Researcher: An aspartate stands out near the end of our target, the C-terminal part of sporulation initiation factor Spo0A from Ruminococcus.

The target's sequence is: MNNVVAIIVKTLLNLGIAPNTKGYHYLRDVIFMCVTSNEHITNFSKTLYAKLADKYQTSECSIERAVRHAIKSGWYRHNEELAEKIFMNTLQSTNDIPTNSVFISTVSEWIRINCADLL

The starting nanobody, numbered sequentially rather than by an antibody scheme, is: QVQLVESGGALVQPGGSLRLSCAASGFSFTFNIFRWYRQAPGKEREWVAGILTFADVTSYEDSVKGRFTISRDDARNTVYLQMNSLKPEDTAVYYCAKLKGVYSPLPDLYWGQGTQVTVSS

Predicted starting complex, target first:
Amino acid sequence: MNNVVAIIVKTLLNLGIAPNTKGYHYLRDVIFMCVTSNEHITNFSKTLYAKLADKYQTSECSIERAVRHAIKSGWYRHNEELAEKIFMNTLQSTNDIPTNSVFISTVSEWIRINCADLL
Amino acid sequence: QVQLVESGGALVQPGGSLRLSCAASGFSFTFNIFRWYRQAPGKEREWVAGILTFADVTSYEDSVKGRFTISRDDARNTVYLQMNSLKPEDTAVYYCAKLKGVYSPLPDLYWGQGTQVTVSS
Repeated sequence: MNNVVAIIVKTLLNLGIAPNTKGYHYLRDVIFMCVTSNEHITNFSKTLYAKLADKYQTSECSIERAVRHAIKSGWYRHNEELAEKIFMNTLQSTNDIPTNSVFISTVSEWIRINCADLL
Repeated sequence: QVQLVESGGALVQPGGSLRLSCAASGFSFTFNIFRWYRQAPGKEREWVAGILTFADVTSYEDSVKGRFTISRDDARNTVYLQMNSLKPEDTAVYYCAKLKGVYSPLPDLYWGQGTQVTVSS
């Protein structure tokens, strides 16, 4: 079983991301690419959207909007303890909704650093 | 304040079983990463097993895979290491550890005091 996928899925669910949305699937895929890549995460958000757009046969704008919707609609449902652990160094408060880029990069980096021996 | 207290270490014969416990206090148990490490005499401390509590994900060092099982009991705030088919090579002090926080190039850990496991005929 792929532990990376399991960790990403459970993290997204506990951060309030609804699993029946397009944005959830895009987030799962983009975070997987970030966690398994040796490249710098901050340099390829546009490249990642292009890859997703090709895979799902849609536009980058549609992907960005779906991801934004999933994050915004889910943020007030997040588990506060997990959100604090993941975001305490990137947000002033967990009441502040992260941007798509901040969400993707922060979650991906937390998994890479803190879950390495579980991957 | 964070406390991790290991127990259950003992002298056992080869092929025997032990269950180690790590009682956790001073923090919220549910959204954590717990690890077992061991240190044999004259050797570096080495990772044995880990559990991510909110994802039910476990991972094991190759030499213990299939013999050791990490688990947890949320009601008792306790992490377990079930050790089966013990070998003399498993003789070590076993330590429970938990992740401190998010920001670090390496995981920053709180440590327990350790419990001695000796596998000898």

How do they meet?

Modeller: All structures and effects here are computed, with no experiment to confirm them. That aspartate, D117, lies in a mostly helical site and meets the binder's R35 and framework W47.

Researcher: Suppose T53V+V102P is introduced. Binder T53 in CDR2 has no steady contact, and V102 in CDR3 rests on target W110. What happens to binding?

Modeller: It is predicted to improve, making this mutant the baseline. P102 meets target M88 and hydrogen-bonds through its backbone to N114, while binder Y103 engages target I86. V53 makes no steady contact. Proline may steady CDR3, but either replacement could be responsible.

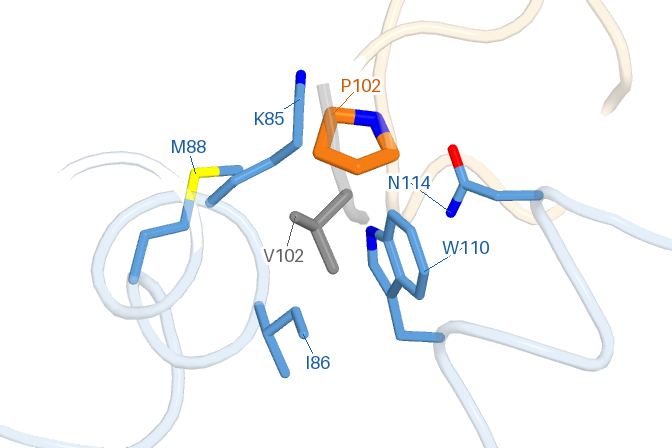
V102P is shown with the old side chain gray, the new one orange, and target K85, I86, M88, W110 and N114 blue. Dashes in these pictures mark polar contacts in a single prediction; the text follows the consensus of the predictions, so the two can differ.

Researcher: How does F29I+F34I change affinity? Neither CDR1 phenylalanine keeps in contact with the target.

Modeller: It raises predicted affinity, and both replacements join the baseline. Neither isoleucine makes steady contact. Binder F54 gains target N14 while some hydrogen bonds disappear, so the contacts don't explain the gain.

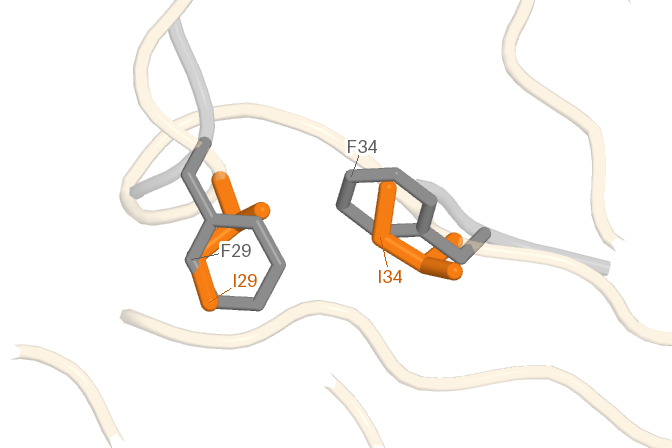
F29I+F34I is shown, with no target residue close enough to draw.

Researcher: L99 in CDR3 leans on target N114. True or false: L99S would favor binding over the baseline.

Modeller: False; predicted binding is about the same, so the baseline stays. Serine only grazes N114, and binder S59 gains a hydrogen bond to target D117's backbone. The leucine contact seems dispensable.

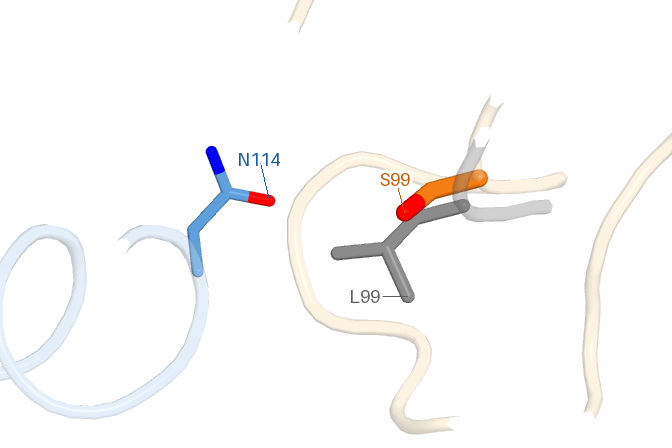
L99S is shown beside target N114.

Researcher: G50 in CDR2 just brushes target L118. Would G50Y make a poorer binder?

Modeller: Yes, a far poorer one by prediction. No reliable complex emerges, so the new contacts are unknown. There may simply be no room for a ring.

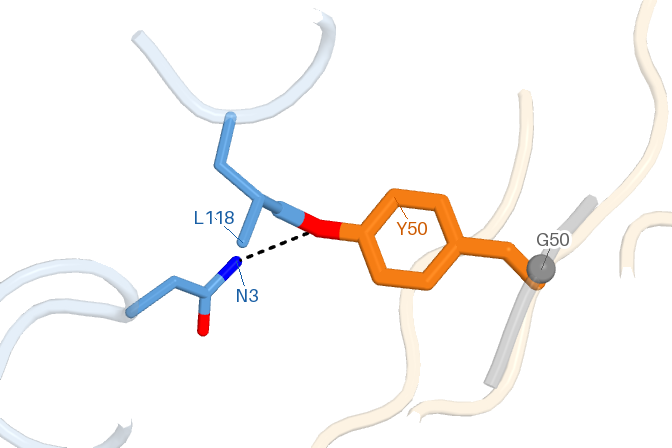
G50Y is shown with target N3 and L118.

Researcher: N32 in CDR1 hydrogen-bonds to target K85, and V57 in CDR2 lies against target N3, A6 and I7. What would N32F+V57Y do?

Modeller: Predicted binding weakens greatly, and the binder's placement becomes uncertain. Losing the hydrogen bond or crowding the target's first helix could each contribute.

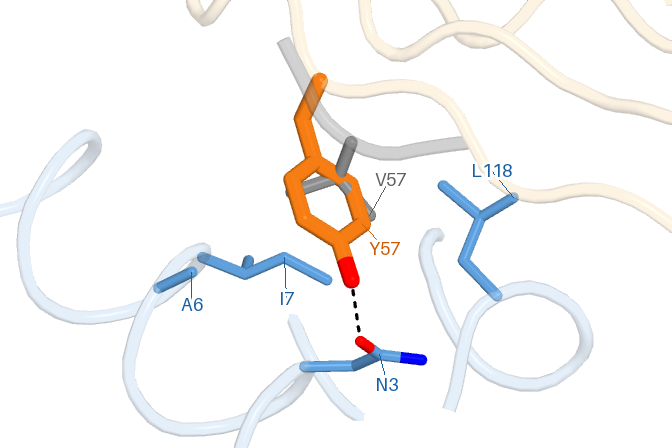
V57Y is shown with target N3, A6, I7 and L118.

Researcher: R35 in CDR1 forms a salt bridge with target D117 and hydrogen-bonds to N114's backbone. S104 in CDR3 grazes target I113. How does R35H+S104R change affinity?

Modeller: It is expected to lower it. H35 still touches D117 but makes neither polar link, and binder W47 loses its hydrogen bond to D117. R104 only skims the target. The shorter, mostly neutral histidine is a plausible cause, though not an isolated one.

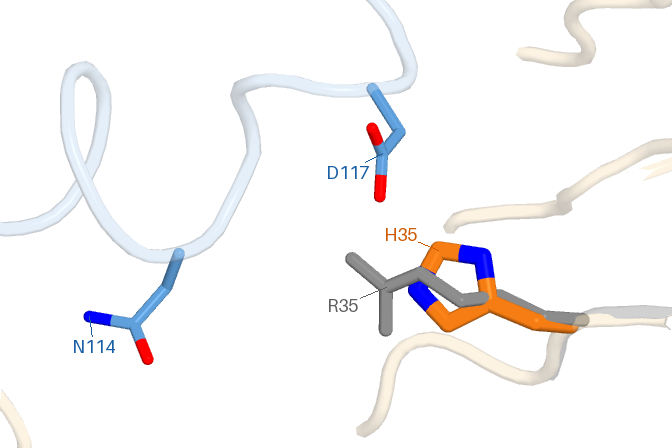
R35H is shown with target N114 and D117.

Researcher: I33 in CDR1 sits against target N114, C115 and L118. True or false: I33V would favor binding.

Modeller: True, as predicted, and this becomes the baseline. Valine keeps C115 and L118, binder P102 regains its backbone hydrogen bond to target N114, and binder L106 reaches D117. A slightly smaller side chain may let CDR3 settle closer.

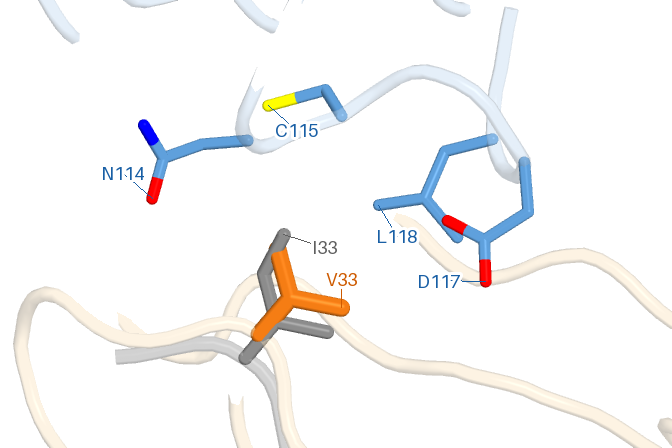
I33V is shown with target N114, C115, D117 and L118.

Researcher: In CDR2, T58's backbone hydrogen-bonds to target N3, and S59 touches target L118. Would T58Y+S59M make a poorer binder?

Modeller: No, it is modelled as about equally good, and the baseline stands. Both contacts persist, probably because a backbone bond can survive a side-chain change and methionine can also lie against leucine.

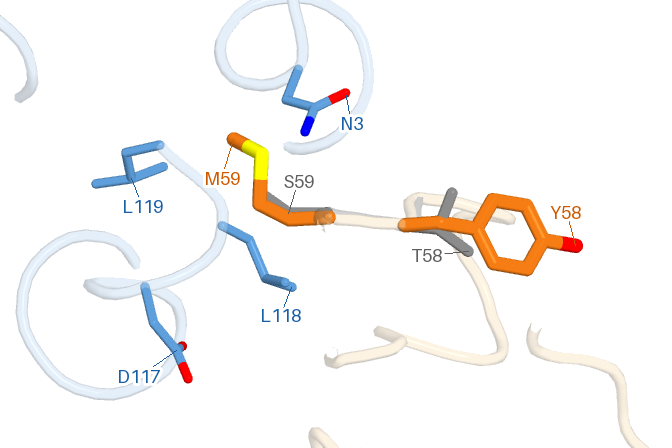
T58Y+S59M is shown with target N3, D117, L118 and L119.

Researcher: Suppose G50M+L99T is introduced, where the glycine brushes target L118 and the leucine touches target N114. What happens?

Modeller: Predicted binding weakens sharply. M50 presses on target D117 and L118, while T99 hardly reaches N114. Binder W47 loses D117, and R35 loses its bond to N114. Since L99S is tolerated, crowding by methionine is the likelier explanation.

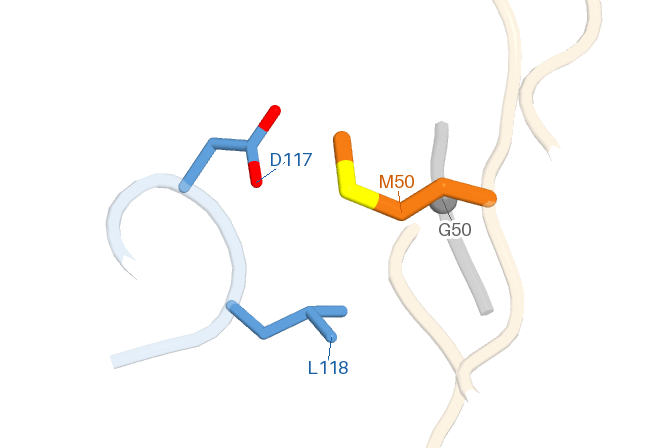
G50M is shown with target D117 and L118.

Researcher: How does R35Q+P102L change affinity? R35 holds target D117 and N114, while P102 touches target K85 and bonds to N114 through its backbone.

Modeller: Computed affinity falls a long way. Q35 hydrogen-bonds to D117 without a salt bridge, and L102 shifts to target I113. Binder W47 and Y103 lose their hydrogen bonds to the target. Lost charge and a disturbed CDR3 may both matter.

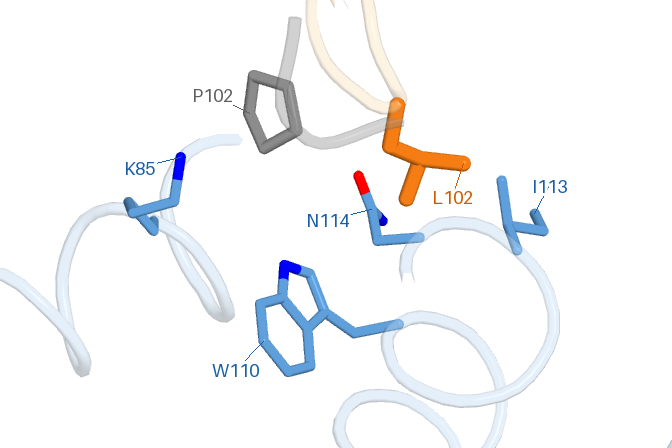
P102L is shown with target K85, W110, I113 and N114.

Researcher: P105 in CDR3 scarcely meets target I113. True or false: P105T would favor binding.

Modeller: False; predicted binding hardly moves, and the baseline is kept. Threonine meets I113 just as lightly, which suggests a peripheral position.

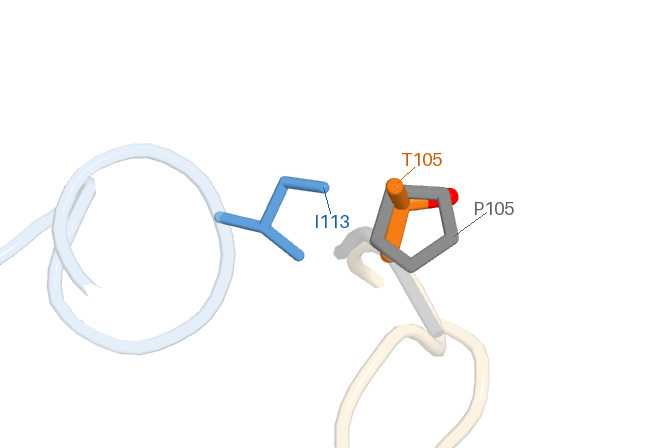
P105T is shown beside target I113.

Researcher: V33 nestles against target C115 and L118, and L106 in CDR3 touches target D117. Would V33K+L106K make a poorer binder?

Modeller: Yes, a much poorer one is predicted, with no dependable arrangement of the complex. Lysine might seem suited to nearby D117, but burying a charge against C115 and L118 is probably costly. The two replacements aren't separated here.

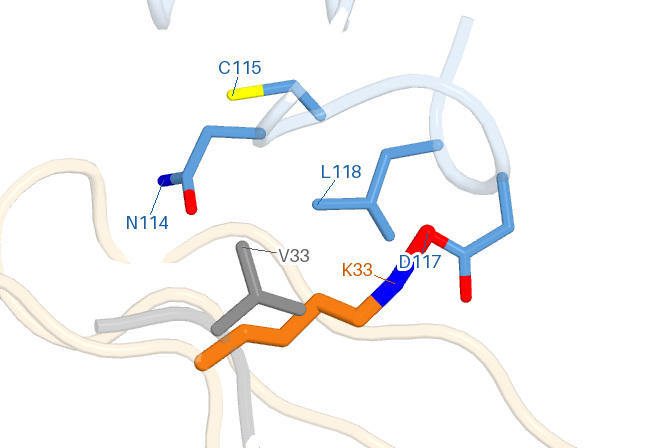
V33K is shown with target N114, C115, D117 and L118.

Researcher: F54 in CDR2 covers target K10, T11, N14 and L82, and G101 in CDR3 grazes target N114. What would F54D+G101A do to binding?

Modeller: It is expected to weaken. D54 keeps K10 and hydrogen-bonds to N14 but gives up T11 and L82, and A101 has no steady contact. A polar link may not repay the ring's lost packing, though alanine could contribute too.

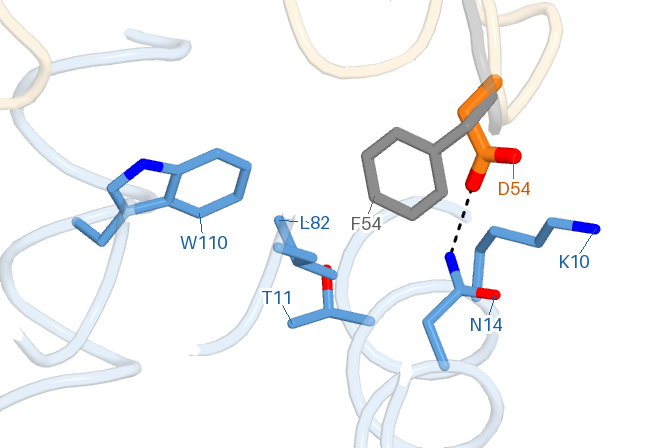
F54D is shown with target K10, T11, N14, L82 and W110.

Researcher: F31 in CDR1 lies across target N79, E81, L82 and K85. How does F31M change affinity?

Modeller: Predicted affinity is about unchanged, so the baseline keeps F31. Methionine retains all but K85, suggesting that a flexible hydrophobic chain can stand in for the ring.

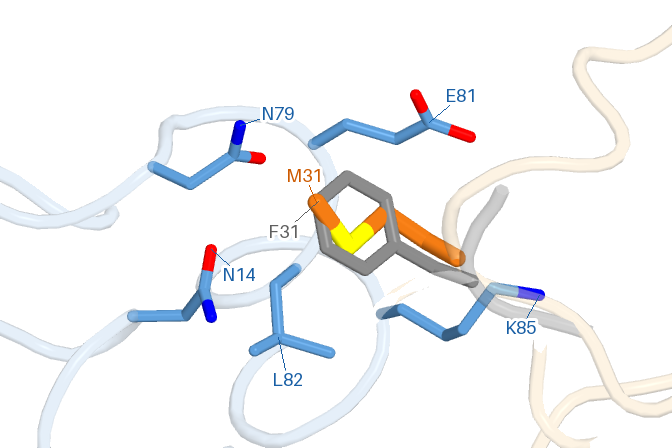
F31M is shown with target N14, N79, E81, L82 and K85.

Researcher: Y103 in CDR3 rests on target I86, E109 and W110 and hydrogen-bonds to I86's backbone. S104 skims target I113. True or false: Y103D+S104N would favor binding.

Modeller: False; it is predicted to disfavor binding. D103 trades those contacts for a hydrogen bond to target N89, N104 makes no steady contact, and binder P102 loses target K85 and N114. The tyrosine may anchor the loop, although its replacement isn't seen alone.

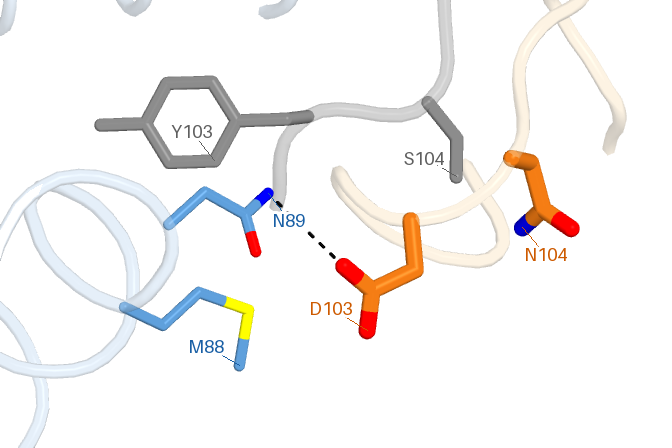
Y103D+S104N is shown with target M88 and N89, the old binder laid onto the new pose.

Researcher: V57 touches target N3 and I7, and T58's backbone bonds to N3. Would V57H+T58V make a poorer binder?

Modeller: Yes, according to the prediction. H57 keeps those neighbors and adds packing and a hydrogen bond with target L118. However, V58 loses N3, and binder N32 loses its bond to target K85. The new contacts may come at the price of a shifted fit.

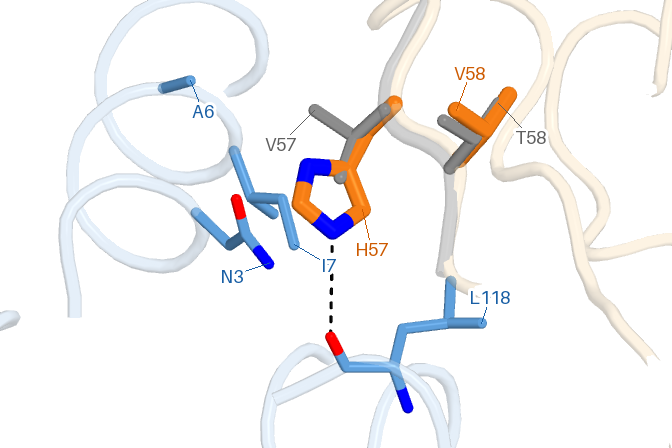
V57H+T58V is shown with target N3, A6, I7 and L118.

Researcher: L52 in CDR2 rests against target I7. Suppose L52W is introduced. What happens?

Modeller: Modelled binding weakens greatly. Tryptophan keeps I7 and reaches target W110 and C115, but binder F54 loses target T11 and L82. The large ring probably makes room by displacing its neighbor.

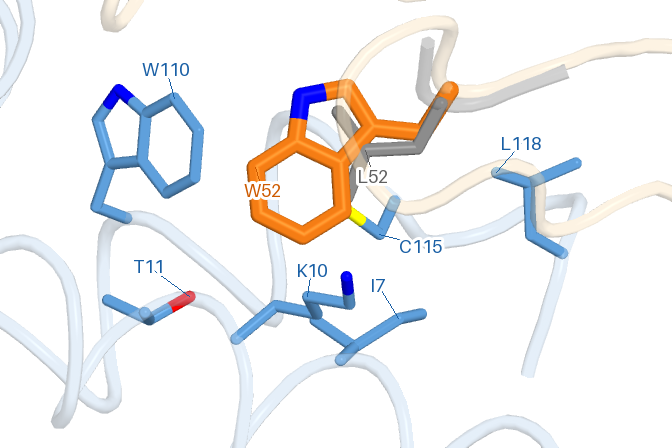
L52W is shown with target I7, K10, T11, W110, C115 and L118.

Researcher: How does F31M+F54Y change affinity? F31 touches target N79, E81, L82 and K85, and F54 touches target K10, T11, N14 and L82.

Modeller: Expected affinity is much the same, and the baseline holds. M31 keeps its patch, while Y54 exchanges N14 for target W110 and hydrogen-bonds to T11. As F31M alone is neutral, either ring appears to serve at 54.

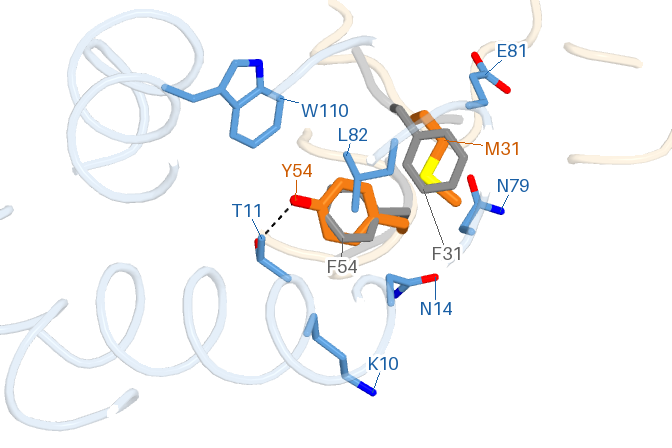
F31M+F54Y is shown with target K10, T11, N14, N79, E81, L82 and W110.

Researcher: P102 touches target K85 and bonds through its backbone to target N114. True or false: P102L alone would favor binding.

Modeller: False; predicted binding is weaker. Leucine touches target K85, M88 and W110 but loses the N114 bond, and binder Y103 stops packing against target I86, E109 and W110. Proline probably helps position that tyrosine. The larger drop with R35Q+P102L suggests that losing the arginine has its own cost.

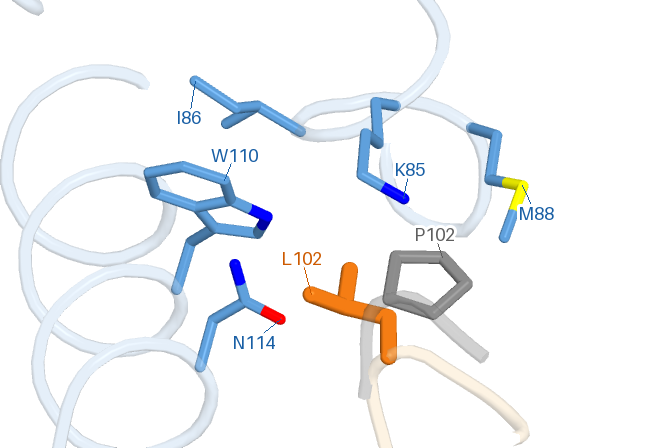
P102L is shown with target K85, I86, M88, W110 and N114.

Researcher: Which design ranks best overall?

Modeller: The one carrying F29I+I33V+F34I+T53V+V102P, which has a confidently modelled interface and is predicted to bind far better than the start.

Its sequence is: QVQLVESGGALVQPGGSLRLSCAASGFSITFNVIRWYRQAPGKEREWVAGILVFADVTSYEDSVKGRFTISRDDARNTVYLQMNSLKPEDTAVYYCAKLKGPYSPLPDLYWGQGTQVTVSS

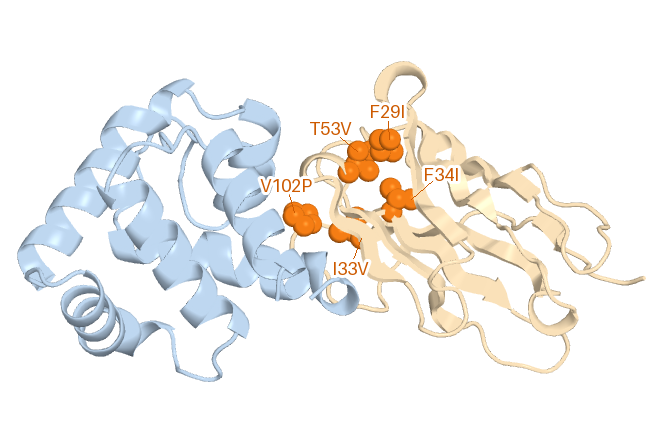
The whole complex is shown with the target pale blue, the binder pale orange, and side chains that differ from the start as orange spheres.

Researcher: What does this target want from a binder?

Modeller: The predictions favor arginine at binder position 35, pairing with target D117 alongside binder W47. Nearby they favor compact side chains: glycine at 50, valine over isoleucine at 33, and leucine over tryptophan at 52. In CDR3 they favor proline at 102, with Y103 lying against target I86, E109 and W110.

Binder position 54 suits phenylalanine or tyrosine against target K10, T11 and L82, and 31 suits phenylalanine or methionine. V57 and the backbone bond from 58 to target N3 look worth keeping, while 59, 99 and 105 appear more forgiving. The replacements at 29, 34 and 53 come with improved mutants, but their separate roles are unknown.

The predictions disfavor bulk at 50 or 52 and, on the weaker evidence of paired replacements, rings at 57, lysine at 33, loss of charge at 35, and aspartate at 54 or 103. Extra contacts seem to help little here when they cost neighboring residues their hold.